The target is a NUDIX hydrolase from Alphaproteobacteria, a member of an enzyme family that typically cleaves nucleoside diphosphate derivatives.

Target sequence: MAARRKKQVAALCWRRRKGKVEVLLVTSRETKRWVTPKGWPLPGLQDVTAARREAFEEAGVEGHVRKRSIGHYDYGKRLAGGEVQPCRVTVFGLEVTQEKKSWPEKRQRKRKWFVAEAAAKKVDEAGLKQIISYFAS

The site centers on a largely nonpolar target loop running from Trp40 to Leu45. Beside it lie a helix bearing Thr49, Arg52 and Arg53, a stretch of strand and loop from Lys77 to Gly81, and another loop carrying Arg29. The binder is a 70-residue minibinder that meets this surface with its first and third helices.

Starting sequence: NKNLTPYERLVFRLVAKVEKMYKKLYPGAPTPEQAEAVKKEFKKNASSPLEQQVVGYVYKKEQDEIADAQ

Predicted structure:
Amino acid sequence: MAARRKKQVAALCWRRRKGKVEVLLVTSRETKRWVTPKGWPLPGLQDVTAARREAFEEAGVEGHVRKRSIGHYDYGKRLAGGEVQPCRVTVFGLEVTQEKKSWPEKRQRKRKWFVAEAAAKKVDEAGLKQIISYFAS
Amino acid sequence: NKNLTPYERLVFRLVAKVEKMYKKLYPGAPTPEQAEAVKKEFKKNASSPLEQQVVGYVYKKEQDEIADAQ
């Protein structure tokens, strides 16, 4: 019997440059994999608000969000005890208007802009690749 | 972020408070057993449902820190 799926939230941080959609990715802290900013829902707050917070905390960016999500994807999150927690990540678009020079996780993560097609190749999860490609099309 | 509602600011302040208390007790990465014990103790002392939910939220973040260190 599978473990109950838990919800997470993510921000697809984007901008338009020279007619192309670019996506800002960050590295995960230990494995250095390219991901979108992502975290748990905040108590009593809307999911889009939590996603916006993760974008600031992890990537040092702010901007305009849409309440309507882009979509969701599933993945298996490894927990500290070795268990795998199935998670569904709801992804919100965040149009970046500000990039901070100092932010909470600057020393722990790299941040980089990719043309959307390249961003889709950099991330590991198939569902996230599909969301990035669809968003940029 | 200066565009936070008063309620959002309250939630963020509570999160920061619980994170600081957690780090005072276990400055490094706690074991899963230690993290569970801290969660139980903070929930017993939480004065409101929001505080209890915030304790649960921070616990999940600490579990992520432990898993990321592997």

All structures and binding outcomes described here are computed, and none has been tested by experiment. Each variant edits the running best, initially the starting design, and is compared with it.

## Variant 1: D64A, I66L, A69V

In the binder's third helix, Asp64 hydrogen-bonds to target Trp40 and forms a salt bridge with target Lys77, Ile66 rests against target Ala80, and Ala69 grazes target Glu30. Together, D64A, I66L and A69V bring a predicted loss. The model cannot place this variant reliably. Removing the aspartate's polar contacts is a plausible cause, but the three effects cannot be separated.

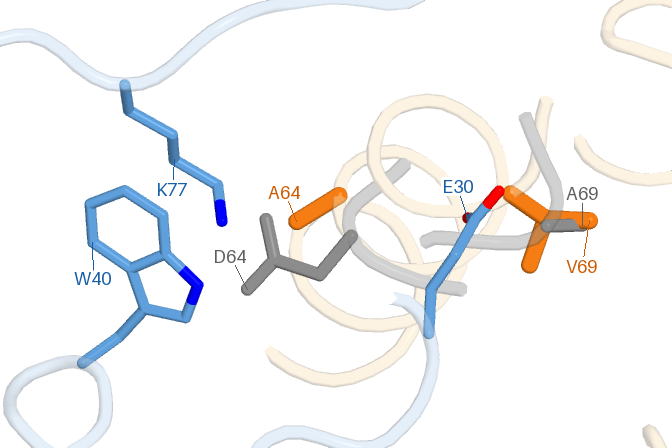
D64A and A69V near target Glu30, Trp40 and Lys77, with old side chains in gray, new ones in orange and target residues in blue. Only one of the repeated predictions is pictured each time, with dashes for its possible hydrogen bonds; some don't hold up in repeat predictions, and the text doesn't count them.

## Variant 2: A67I

A67I enlarges a third-helix alanine that sits against target Leu79 and Ala80. The variant scores below the running best. Isoleucine reaches the same pair, but the binder shifts, gaining contacts with target Arg53 while losing others, including the salt bridge from its Asp68 to target Arg29. The branched side chain probably needs more room than the original fit allows.

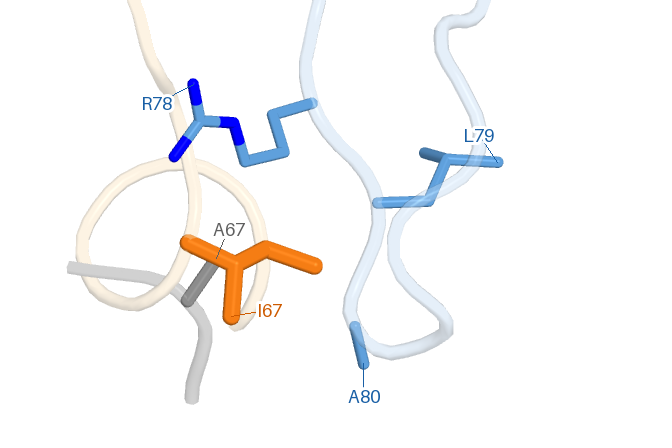
A67I beside target Arg78, Leu79 and Ala80.

## Variant 3: N1Q

N1Q lengthens the binder's first residue, which only brushes target Arg52. The prediction is essentially unchanged. Glutamine lies against target Phe56, but a contact from a presumably mobile chain end may be worth little.

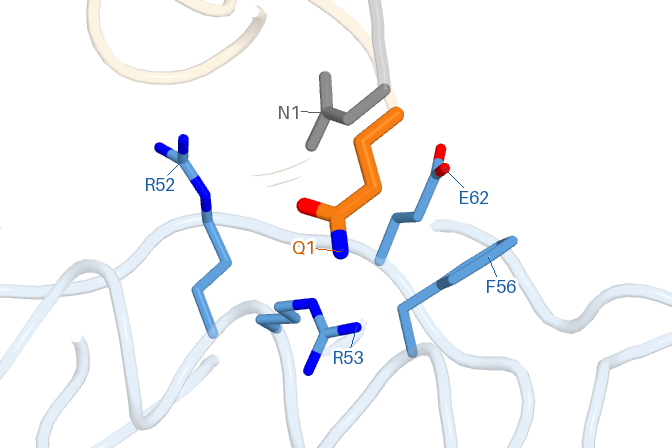
N1Q with target Arg52, Arg53, Phe56 and Glu62.

## Variant 4: A67S

A67S adds a hydroxyl to the alanine facing target Leu79 and Ala80. It is predicted to weaken binding, and no dependable arrangement of the complex emerges. A polar group is probably costly to bury here. Taken with the isoleucine result, this suggests a position that needs to be both small and nonpolar.

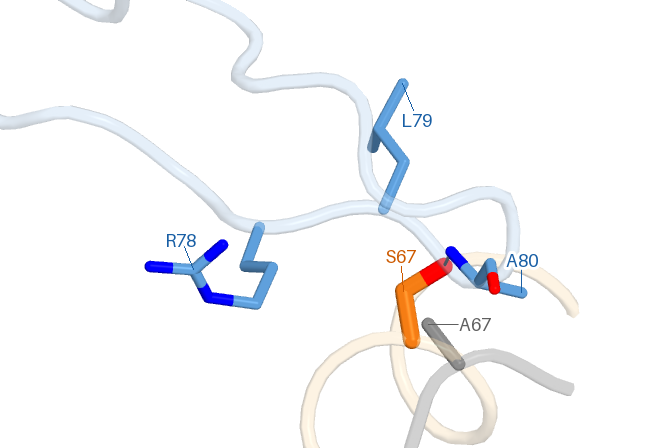
A67S beside target Arg78, Leu79 and Ala80.

## Variant 5: E33K

E33K reverses a charge in the binder's second helix, at a position with no lasting target contact. The edit is predicted to be harmless. Lysine also stays clear of the target, which likely explains the tolerance, although binder Gln70 loses its hydrogen bond to the backbone of target Ala80.

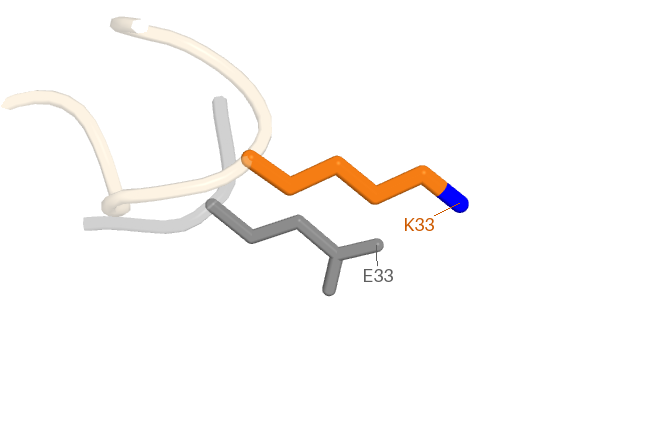
E33K, with the old binder overlaid on the new pose and no target residue near enough to draw.

## Variant 6: D68N

D68N neutralizes the third-helix aspartate that pairs with target Arg29. This variant comes out behind in the prediction and has no reliable placement. Since asparagine is nearly the same size, the negative charge is probably what matters.

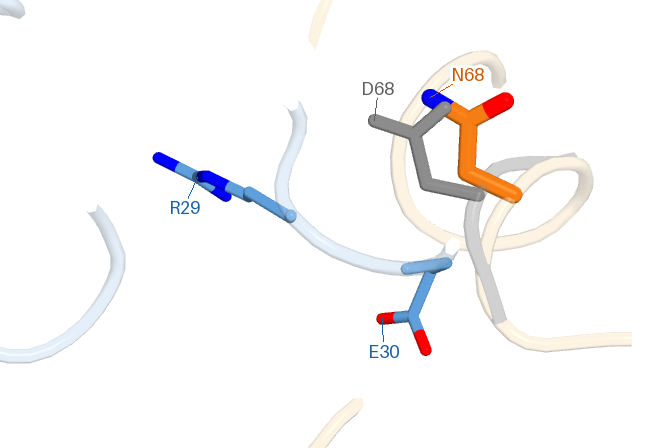
D68N near target Arg29 and Glu30.

## Variant 7: Y57F

Tyr57, in the binder's third helix, lies across target Trp40, Pro41, Leu42 and Pro43. Y57F removes only its hydroxyl. The predicted loss is large, and the binder's position becomes uncertain. The hydroxyl may make an important polar interaction, but the packing contacts alone do not explain the result.

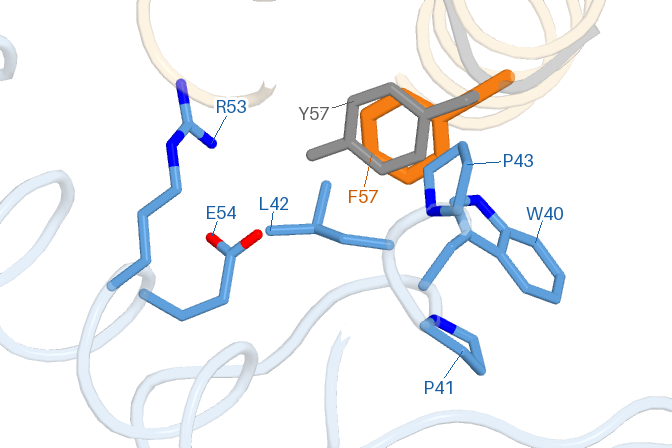
Y57F with the target's Trp40 to Pro43 segment, Arg53 and Glu54.

## Variant 8: Y7K

Y7K replaces a first-helix tyrosine that leans on target Gly44 and Leu45. The variant scores far above the starting design and becomes the running best. Lysine keeps both contacts and adds a hydrogen bond to the Gly44 backbone. Elsewhere, binder Leu50 and Val54 meet target Pro43, and binder Lys61 pairs with target Glu57. Lysine plausibly suits this loop because its methylene chain can pack while its amine reaches an exposed carbonyl.

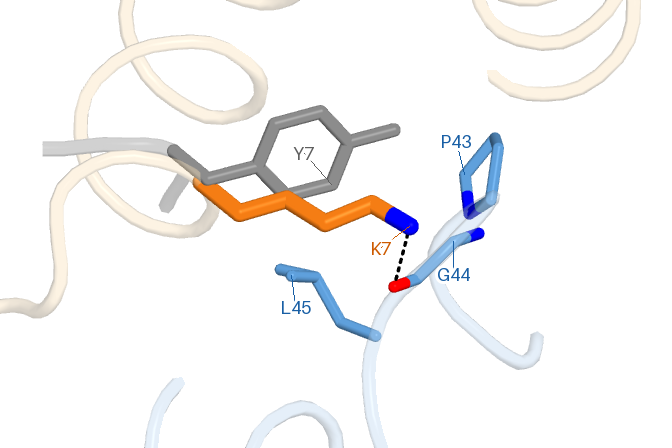
Y7K beside target Pro43, Gly44 and Leu45.

## Variant 9: L4Y

In the binder's opening loop, Leu4 scarcely reaches target Arg52. L4Y is predicted to strengthen binding and is carried forward. Tyrosine packs against that arginine, probably because a broad ring offers it more surface. The gain comes even though binder Phe12 loses contact with target Leu45 and binder Lys61 loses its new salt bridge.

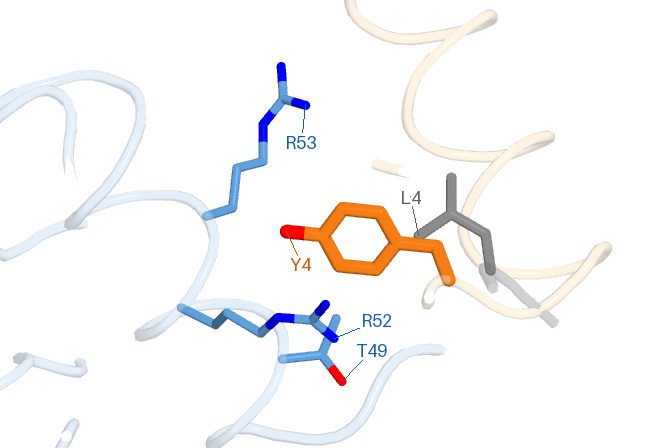
L4Y with target Thr49, Arg52 and Arg53.

## Variant 10: P32L

P32L replaces a second-helix proline that makes no persistent target contact. The result is a predicted gain, and the edit is kept. Leucine only skims target Ala80 and Gly81, so direct contact explains little. Exchanging the rigid proline may let the helix settle more favorably.

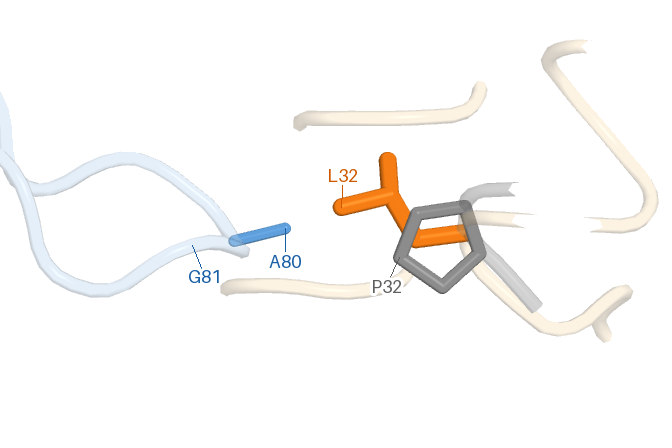
P32L near target Ala80 and Gly81.

## Variant 11: I66M

I66M puts a flexible, unbranched side chain where a third-helix isoleucine meets target Ala80. It scores far below the running best. Methionine hardly touches that alanine, and binder Asp68 loses its packing against target Glu30. Isoleucine's compact shape may help seat this end of the helix.

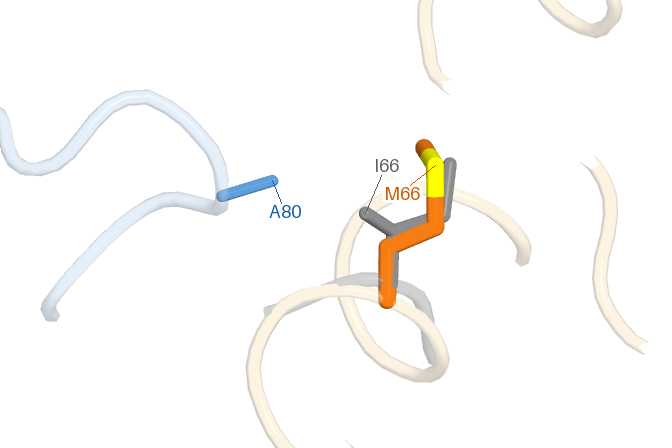
I66M beside target Ala80.

## Variant 12: A29G, V38A, E65K

Binder Ala29, in a loop, and Val38, in the second helix, have no regular target partner, while binder Glu65 forms a salt bridge with target Arg29. The combination of A29G, V38A and E65K comes out ahead in the prediction, and all three are retained. The new lysine barely reaches the arginine, but binder Gln63 gains contact with target Ala80. That salt bridge appears dispensable here, though no single edit can be credited with the gain.

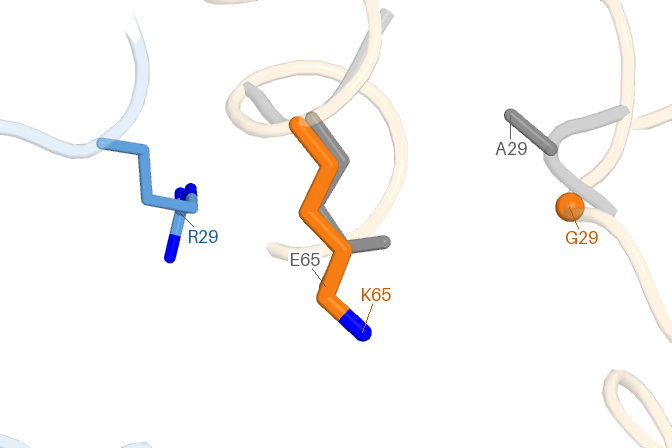
E65K and A29G, shown with target Arg29.

## Variant 13: Q63L

Q63L makes a third-helix residue nonpolar where it contacts target Leu79 and Ala80. The variant scores about level with the running best and is not kept. Leucine only grazes Ala80, and binder Leu32, which by now packs against that alanine, loses the contact. Added hydrophobicity seems to offer little without a close fit.

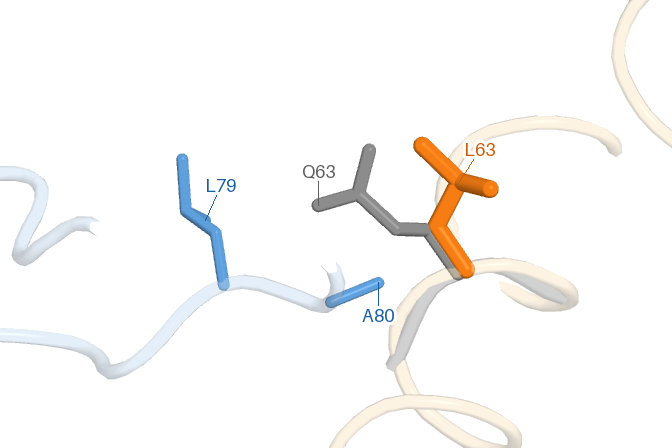
Q63L beside target Leu79 and Ala80.

## Variant 14: K2N, K7Y, L10E

Binder Lys2 lies near the like charge of target Lys100, binder Lys7 engages target Gly44 and Leu45, and binder Leu10 has no stable target contact. K2N, K7Y and L10E together bring neither a predicted gain nor a loss, so the running best stands. The new asparagine hydrogen-bonds to target Glu62, the tyrosine packs without the backbone hydrogen bond, and the glutamate stays off the interface. Given the earlier effect of Y7K, the other edits may offset its reversal, or the lysine may matter less in this background.

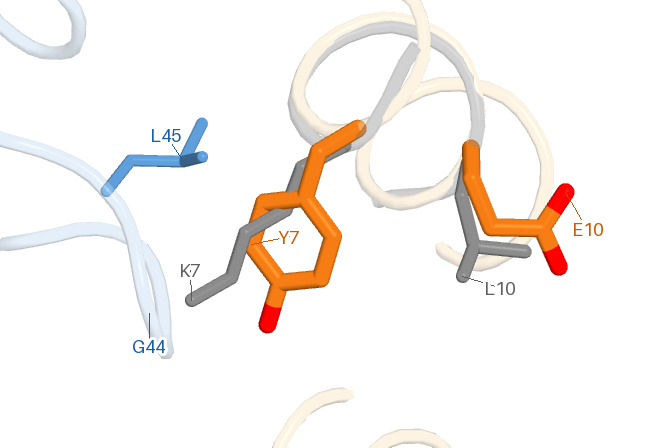
K7Y and L10E, shown with target Gly44 and Leu45.

## Variant 15: E8L, D64Y, K65R

Binder Glu8 touches target Leu45 and hydrogen-bonds to target Thr49, binder Asp64 links target Trp40 and Lys77, and binder Lys65 brushes target Arg29. E8L, D64Y and K65R are together predicted to be very harmful, leaving no trustworthy model of the complex. Lost polar contacts and tyrosine's bulk are likely contributors. Both variants lacking Asp64 fall behind, although neither isolates it.

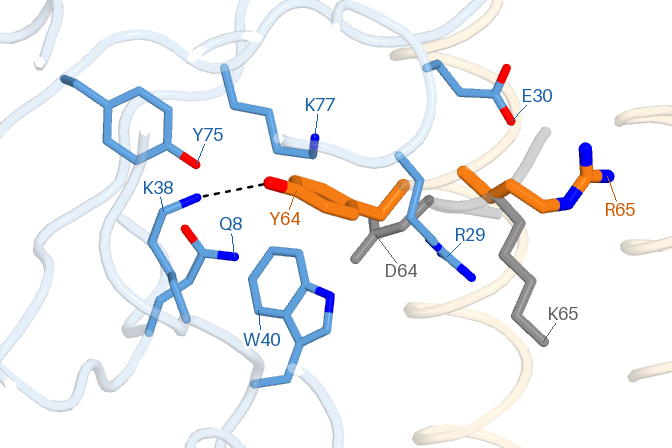
D64Y and K65R among target residues including Arg29, Glu30, Trp40 and Lys77.

## Variant 16: Q53K

Q53K adds a charge to a third-helix position resting on target Pro43. Predicted binding stays about the same, and the edit is not adopted. Lysine preserves the contact, which probably depends on the methylene groups common to both side chains.

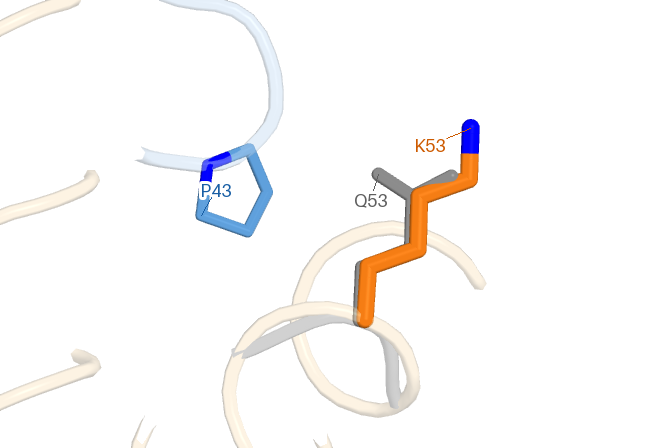
Q53K beside target Pro43.

## Variant 17: L32H

L32H places a polar ring where the second-helix leucine meets target Ala80. It is predicted to be harmless but offers no advance. Histidine lightly touches target Ala80 and Gly81, and binder Gln63 loses its packing on the former. This tolerance fits the idea that the earlier gain owes more to removing proline than to adding leucine.

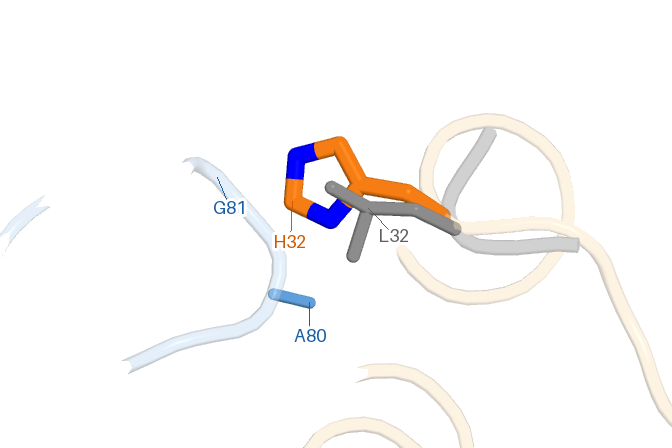
L32H near target Ala80 and Gly81.

## Variant 18: Y4E, F12Y, Q53K

Binder Tyr4 lies against target Arg52, binder Phe12 against target Leu42, Leu45 and Arg53, and binder Gln53 against target Pro43. With Y4E, F12Y and Q53K, the variant scores on a par with the running best, which stays in place. Position 4 now only grazes target Arg53, position 12 loses target Leu42, and position 53 keeps its contact. Binder Glu8 trades its hydrogen bond to target Thr49 for a salt bridge with target Arg52, perhaps compensating for the lost packing.

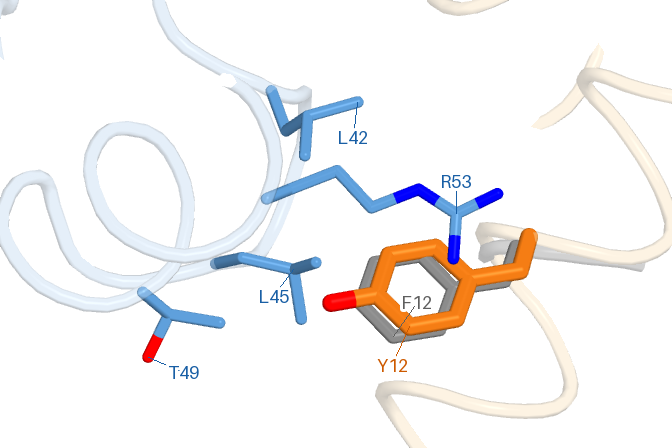
F12Y with target Leu42, Leu45, Thr49 and Arg53.

## What the target asks of a binder

The best design overall is variant 12, which carries L4Y, Y7K, A29G, P32L, V38A and E65K. It scores far above the start, and its interface is predicted with confidence.

Final sequence: NKNYTPKERLVFRLVAKVEKMYKKLYPGGPTLEQAEAAKKEFKKNASSPLEQQVVGYVYKKEQDKIADAQ

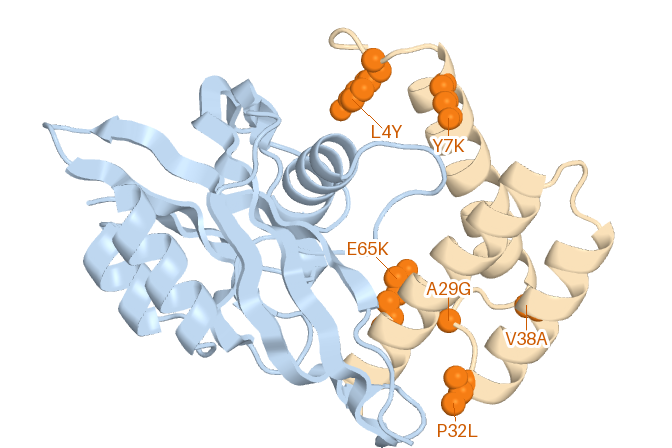
The final complex, with the target in pale blue, the binder in pale orange and side chains that differ from the start as orange spheres.

The predictions favor a binder that covers the target's Trp40 to Leu45 loop with close packing and a few well-placed polar groups. On the binder, this means tyrosine at 57 and lysine at 7, where it can reach the loop's backbone, supported by Glu8, Val11 and Phe12. Tyrosine at 4 is favored against target Arg52, although positions 4 and 7 both tolerate replacement alongside other edits.

Toward the end of the third helix, the predictions favor aspartate at 68 opposite target Arg29, and probably at 64 opposite target Trp40 and Lys77. The target's Leu79 and Ala80 patch is best matched by isoleucine at 66 and a small, nonpolar alanine at 67. Binder positions 1, 33, 53 and 63 are more forgiving. The choices to avoid, by these predictions, are phenylalanine at 57, methionine at 66, bulk or polarity at 67, a neutral amide at 68 and proline at 32.